User: The target is a DUF1811 domain-containing protein from Bacillales.

Target sequence: MRYSDMNEIELVKETERLRREAKRKVNEGKFHEVNVLEQKYYFAKSYLMNPEDIEPGTVYHVHGEAGIFKVNFVRGVMAWGYVNNQHPEVAFPIGRLYRPDWSDKGDCNE

Starting nanobody, numbered sequentially like the target: DVQLVESGGGLVQPGGSLRLSCAASESFISGSTMAWYRQGPGEQRELVAVIMFDDLTTYADSVKGRFTISRDNAKNMVYLLMSNLRPEDTAVYYCNRWSATPWGQGTQVTVSS

The two are predicted to dock like this:
Amino acid sequence: MRYSDMNEIELVKETERLRREAKRKVNEGKFHEVNVLEQKYYFAKSYLMNPEDIEPGTVYHVHGEAGIFKVNFVRGVMAWGYVNNQHPEVAFPIGRLYRPDWSDKGDCNE
Amino acid sequence: DVQLVESGGGLVQPGGSLRLSCAASESFISGSTMAWYRQGPGEQRELVAVIMFDDLTTYADSVKGRFTISRDNAKNMVYLLMSNLRPEDTAVYYCNRWSATPWGQGTQVTVSS
Repeated sequence: MRYSDMNEIELVKETERLRREAKRKVNEGKFHEVNVLEQKYYFAKSYLMNPEDIEPGTVYHVHGEAGIFKVNFVRGVMAWGYVNNQHPEVAFPIGRLYRPDWSDKGDCNE
Repeated sequence: DVQLVESGGGLVQPGGSLRLSCAASESFISGSTMAWYRQGPGEQRELVAVIMFDDLTTYADSVKGRFTISRDNAKNMVYLLMSNLRPEDTAVYYCNRWSATPWGQGTQVTVSS
């Protein structure tokens, strides 16, 4: 079942399953499998979020990526924008985005 | 190319405490699975503590209850707080990401009576 077809209960169960599996793979030393589970985790988390919580024009960091990401627009669970203001435009699941420390609210809010 | 730099080691008496730091050259620590390892004299490197992408932590049995792994996403840092240190904790400590990040030089911890 694709994540887009899951309801909230199913998505929460899937994130919990991914966490348990990742813990198991850590204990087994299967490092590449942990990376795959990590990516699935953030993708599933994206479907539990409100896309409107991602503010166009705002700068974010992306979990597991270098550079800063300025969001141009959000479509579905994908945020589109530019890393370090460089071509081409790219997309990340919104669950991978987090705000830089200097911008607690992600903007100049006042 | 990500570089990880360990620091905070030193000489400490049994029962003492130290906090180790792991600085990344790039924003790779937040939301990634990070781990501390150690290697004692003549021994193989062993896993000590893990902080997973969702901040769940796991520990080797030998350090459970004495060591705490944490991170500061704003500073791009991972920490290992070591309490109630024992002579057998003497080792070079390394931090690492699960991906292809090479090993750093580590930081020496020596617990001596």

Reply: All structures and binding effects here are computed, not measured, and may be mistaken.

User: What happens if the binder changes phenylalanine 53 to valine and serine 99 to alanine?

Reply: Phe53 in CDR2 rests against target Ala22, Glu38, Tyr41 and Tyr42, while Ser99 in CDR3 grazes target Asn35. The mutant ranks lower, and its placement is uncertain. Losing the ring may matter, but the two mutations cannot be separated.

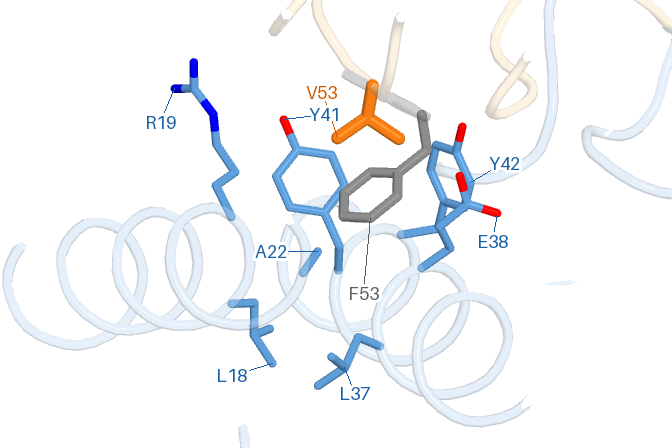
Phenylalanine 53 to valine near target Ala22, Glu38 and Tyr41, with the old side chain gray, the new orange and the target blue. Throughout, dashed lines are the polar contacts of just the one model drawn; the text follows the consensus of the predictions, so the two can differ.

User: What about tryptophan 98 to tyrosine?

Reply: This CDR3 tryptophan lies against target Val26, Phe31 and Val34. The predicted effect is neutral, so the parent stays. Tyrosine keeps the Phe31 and Val34 contacts, suggesting a smaller aromatic can serve this hydrophobic patch.

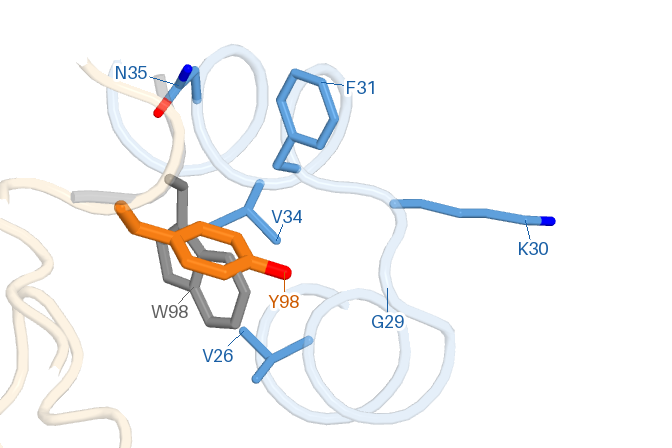
Tryptophan 98 to tyrosine beside target Val26, Phe31 and Val34.

User: And phenylalanine 53 to tyrosine?

Reply: This adds a hydroxyl to the ring that meets target Ala22, Glu38, Tyr41 and Tyr42. The calculation disfavors it and finds no reliable pose. The site may lack room or a partner for that hydroxyl.

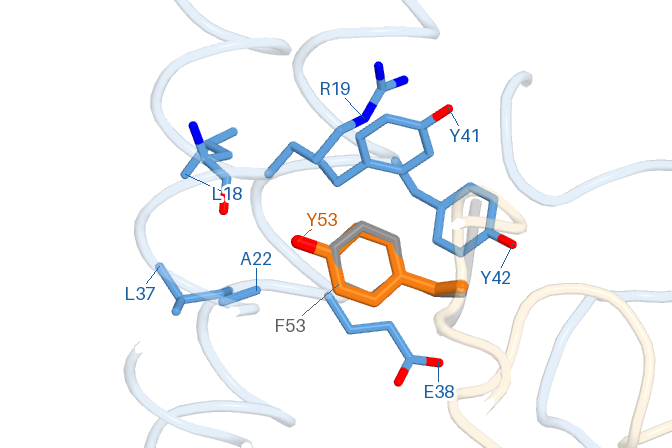
Phenylalanine 53 to tyrosine near target Ala22, Glu38 and Tyr41.

User: How about phenylalanine 28 to tyrosine with leucine 56 to aspartate?

Reply: Phe28 in CDR1 covers target Gly64, Glu65 and Ala66, and Leu56 in CDR2 brushes target Arg19 and Lys23. The modelled interaction gets stronger, making this the parent. Tyr28 only skims the loop, while Asp56 forms a salt bridge with Lys23. Charge pairing plausibly helps, though neither mutation is tested alone.

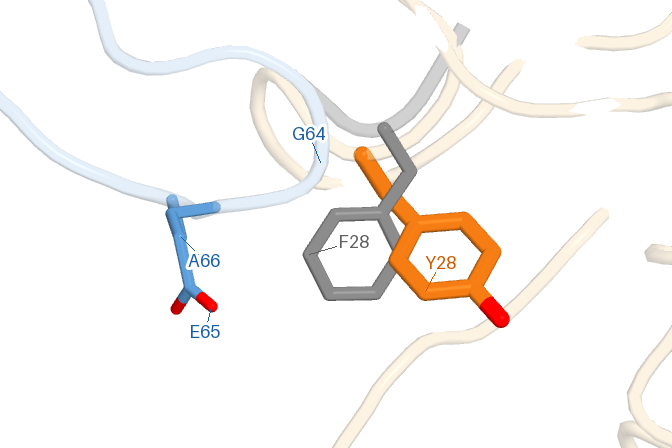
Phenylalanine 28 to tyrosine beside target Gly64, Glu65 and Ala66.

User: Serine 32 to aspartate with threonine 58 to asparagine?

Reply: Ser32 in CDR1 lightly touches target Glu38 and Gly64, as Thr58 in CDR2 does target Lys23 and Val26. The predicted effect is strongly negative, with no dependable pose. Aspartate might repel Glu38, but Asn58 could also contribute.

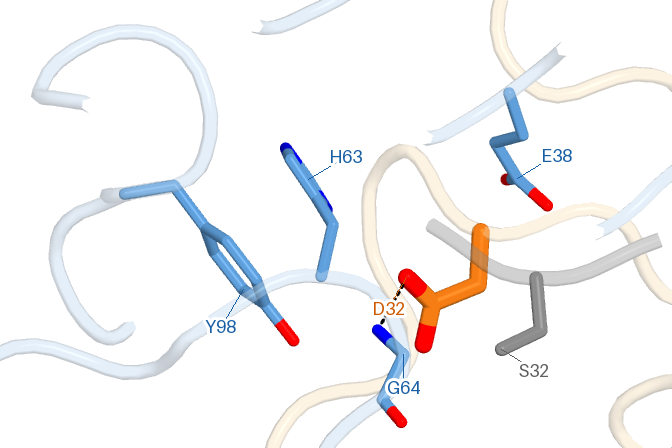
Serine 32 to aspartate near target Glu38, His63 and Gly64.

User: What if we change serine 32 to valine?

Reply: From the same faint contact with target Glu38 and Gly64, this mutant ranks far higher and becomes the parent. Val32 packs against Glu38, and binder Thr33 gains a hydrogen bond to that glutamate. A compact, uncharged branch probably fills the gap and steadies the loop.

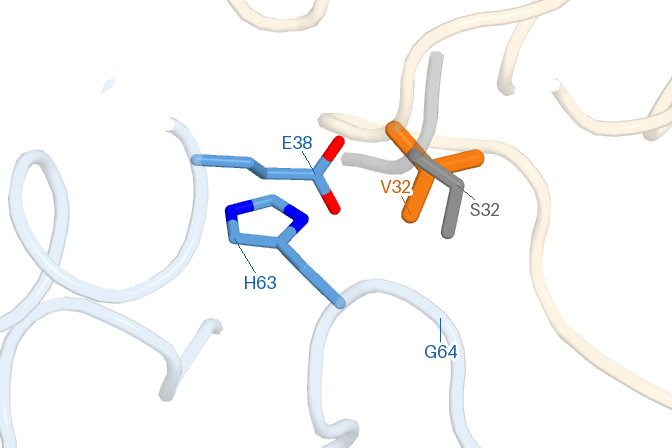
Serine 32 to valine beside target Glu38, His63 and Gly64.

User: Serine 27 to histidine with phenylalanine 53 to serine?

Reply: Ser27 in CDR1 grazes target Gly64 through Ala66, and Phe53 now contacts target Arg19, Ala22, Glu38 and Tyr41. The pair is strongly disfavored by the calculation. His27 hydrogen-bonds to target His61, Gly64 and Tyr98, and Ser53 to Arg19. These bonds apparently cannot replace the ring's packing, though histidine may carry its own cost.

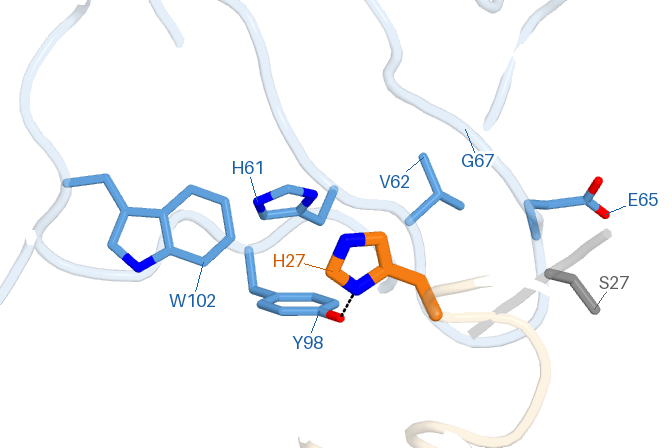
Serine 27 to histidine near target His61, Val62 and Tyr98, with the old binder laid onto the new pose.

User: And phenylalanine 53 to glycine alone?

Reply: That removes the side chain spanning target Arg19, Ala22, Glu38 and Tyr41. The modelled interaction gets much weaker. Gly53 scarcely reaches Glu38, and new contacts elsewhere do not compensate, which points to the ring as an anchor.

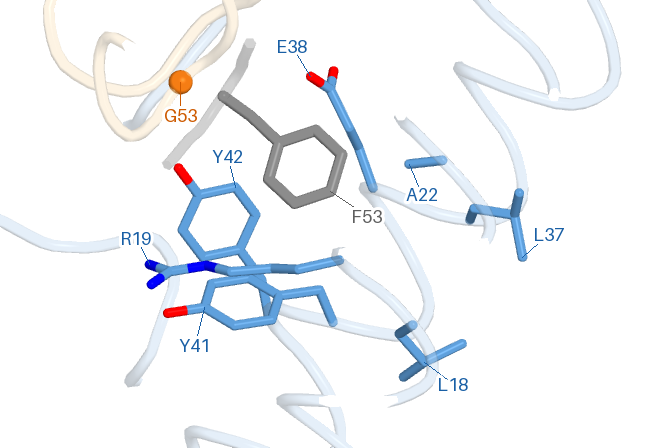
Phenylalanine 53 to glycine near target Arg19, Ala22, Glu38 and Tyr41.

User: Tyrosine 28 to isoleucine with phenylalanine 53 to glutamine?

Reply: In this parent, Tyr28 hydrogen-bonds to target His61 and pairs backbones with Gly64 and Glu65, while Phe53 occupies its usual site. The mutant ranks far lower. Ile28 trades those bonds for contact with target Ala66, and Gln53 keeps only target Glu38 and Tyr41. Either loss could be responsible.

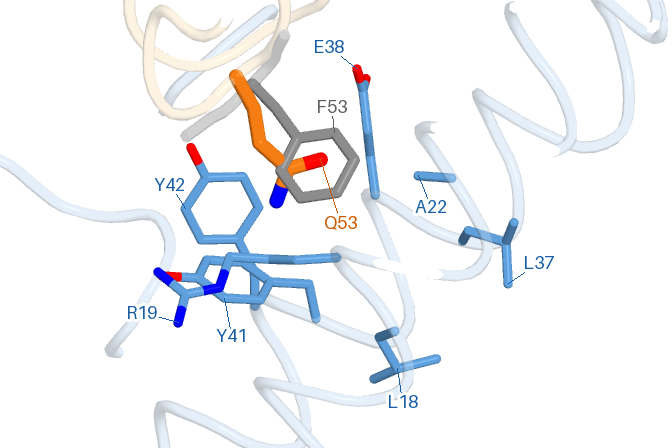
Phenylalanine 53 to glutamine near target Ala22, Glu38 and Tyr41.

User: What does serine 30 to glutamine do?

Reply: Ser30 in CDR1 hydrogen-bonds to target His63 and leans on target Tyr98. The ranking hardly moves, and the parent stays. Gln30 retains the bond made through its backbone and packs against both residues, perhaps an even trade for serine's side-chain bond.

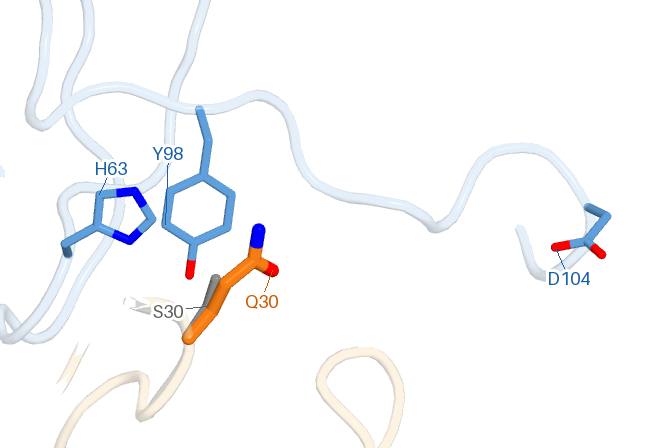
Serine 30 to glutamine beside target His63 and Tyr98.

User: Tryptophan 98 to tyrosine together with serine 99 to glycine?

Reply: Trp98 covers target Val26, Phe31 and Val34 and hydrogen-bonds to the Phe31 backbone; Ser99 brushes target Asn35. The predicted effect is positive, and both are carried forward. Binder Tyr98 covers the same patch but bonds to the Val26 backbone, while Gly99 grazes Phe31. Tyrosine alone was neutral in an earlier parent, so glycine's flexibility or the intervening mutations may help it settle.

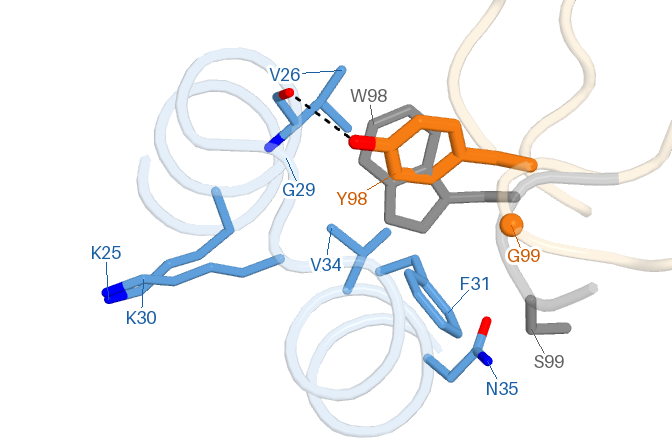
Tryptophan 98 to tyrosine and serine 99 to glycine near target Val26, Phe31, Val34 and Asn35.

User: And aspartate 54 to glycine?

Reply: Asp54 in CDR2 forms a salt bridge with target Arg19. The calculation favors the mutant, which becomes the parent. Gly54 only skims Arg19 and target Tyr41, and binder Asp56 leaves target Lys23 for Arg19. Binder Ser27 also gains bonds to the backbone of target Val62 and Gly64. Glycine may relax the turn while Asp56 takes over the charge pairing.

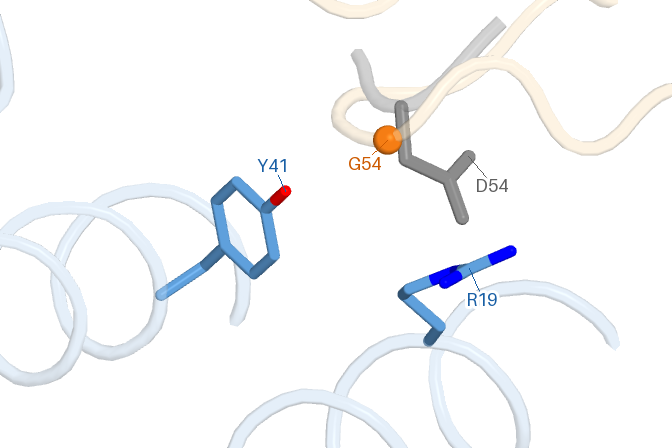
Aspartate 54 to glycine near target Arg19 and Tyr41.

User: Methionine 52 to leucine with glycine 99 to serine?

Reply: Met52 in CDR2 lies along target Ala22, Lys23 and Val26, and Gly99 just reaches target Phe31. The modelled interaction is essentially unchanged, so neither is kept. Leu52 holds Ala22 and Lys23, and Ser99 makes no lasting contact. Leucine seems an adequate hydrophobic substitute, and glycine does not look essential.

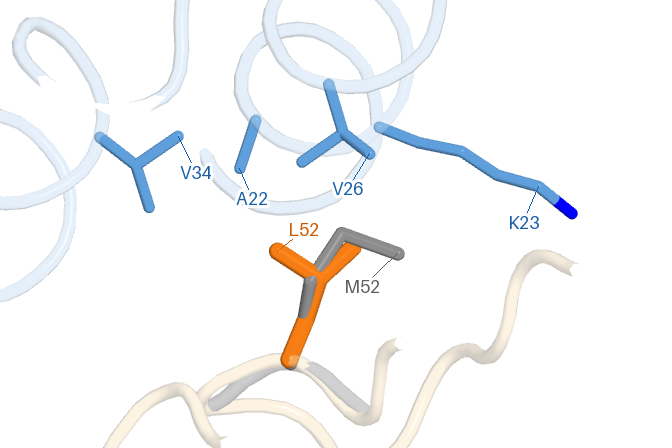
Methionine 52 to leucine beside target Ala22, Lys23 and Val26.

User: Tyrosine 28 to isoleucine with aspartate 56 to leucine?

Reply: Tyr28 now pairs backbones with target Glu65 and touches Ala66, while Asp56 bridges to target Arg19. This mutant ranks lower. Ile28 keeps only Ala66, and Leu56 rests on target Arg19 and Lys23 without pairing charges. The lost polar contacts are a likely cause, though the two effects are entangled.

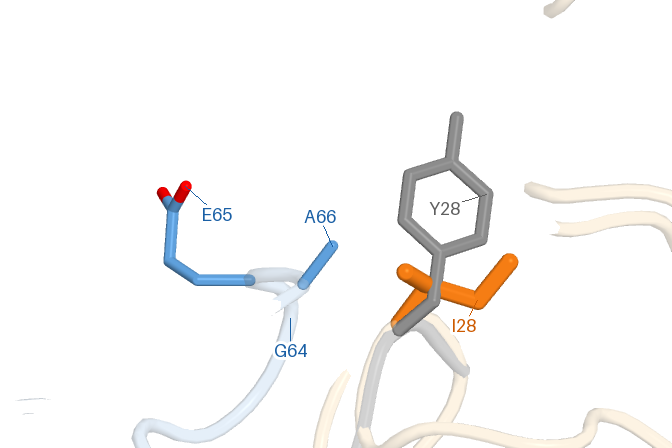
Tyrosine 28 to isoleucine beside target Gly64, Glu65 and Ala66.

User: How does glycine 31 to leucine fare?

Reply: Gly31 in CDR1 hydrogen-bonds through its backbone to target Tyr42. The predicted effect is strongly negative. Leu31 keeps that bond and adds packing with Tyr42 and target His63, but binder Glu26 loses target His61, and binder Ser27 loses its bonds to target Val62 and Gly64. The added bulk probably displaces CDR1.

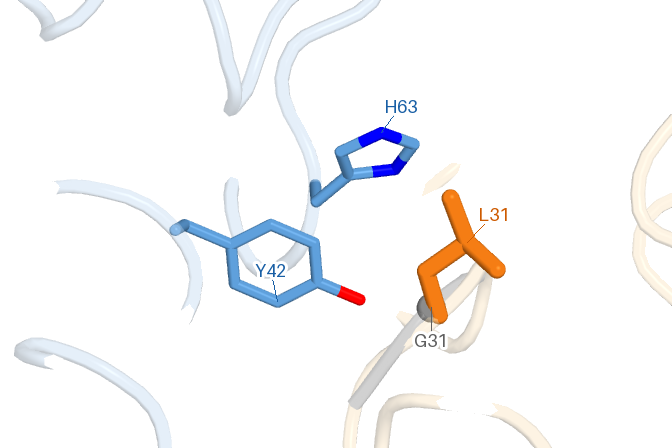
Glycine 31 to leucine beside target Tyr42 and His63.

User: Methionine 52 to leucine with alanine 100 to serine?

Reply: Met52 contacts target Ala22, Lys23 and Val26, whereas Ala100 in CDR3 has no consistent partner. The mutant ranks about level with the parent, which stays. Leu52 preserves all of those contacts and Ser100 adds none, so both swaps appear tolerated.

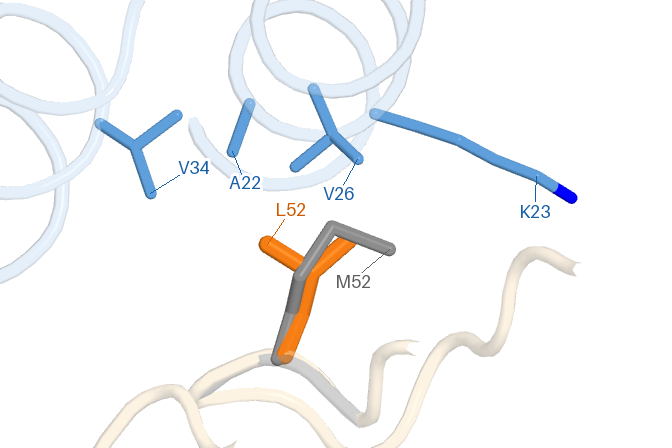
Methionine 52 to leucine near target Ala22, Lys23, Val26 and Val34.

User: Which design comes out best overall?

Reply: The parent carrying Tyr28, Val32, Gly54, Asp56, Tyr98 and Gly99. It ranks far higher than the start, and its interface is predicted with confidence.

Its sequence: DVQLVESGGGLVQPGGSLRLSCAASESYISGVTMAWYRQGPGEQRELVAVIMFGDDTTYADSVKGRFTISRDNAKNMVYLLMSNLRPEDTAVYYCNRYGATPWGQGTQVTVSS

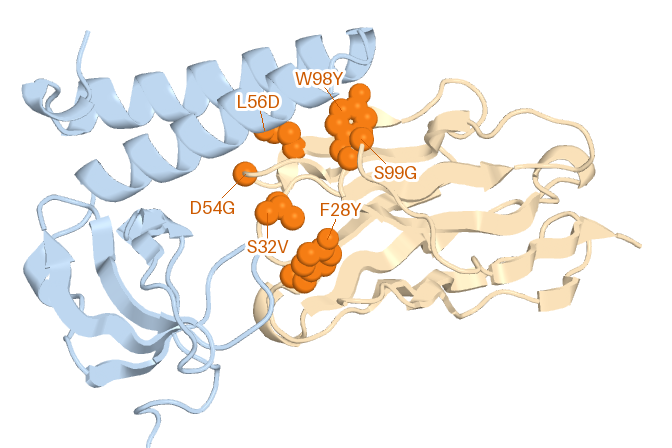
The final complex, with the target pale blue, the binder pale orange and side chains that differ from the start as orange spheres.

User: So what does this target want from a binder?

Reply: On the target's helices, the predictions favor phenylalanine at binder position 53, among target Leu18, Arg19, Ala22, Leu37, Glu38 and Tyr41. They favor valine at 32 and a hydrogen-bonding threonine at 33 against target Glu38, and an aromatic at 98 over target Val26, Phe31 and Val34. Methionine or leucine serves at 52. Near target Arg19, glycine at 54 is preferred, with aspartate at 56 supplying the charge.

Along the target loop from His61 to Ala66, they favor a close-fitting CDR1, with hydrogen bonds from binder Ser27, Tyr28 and Ser30 and glycine at 31. They argue against replacing Phe53, even with tyrosine, and against bulk at 31. Less certainly, since these came in paired mutations, they disfavor aspartate at 32 and isoleucine at 28.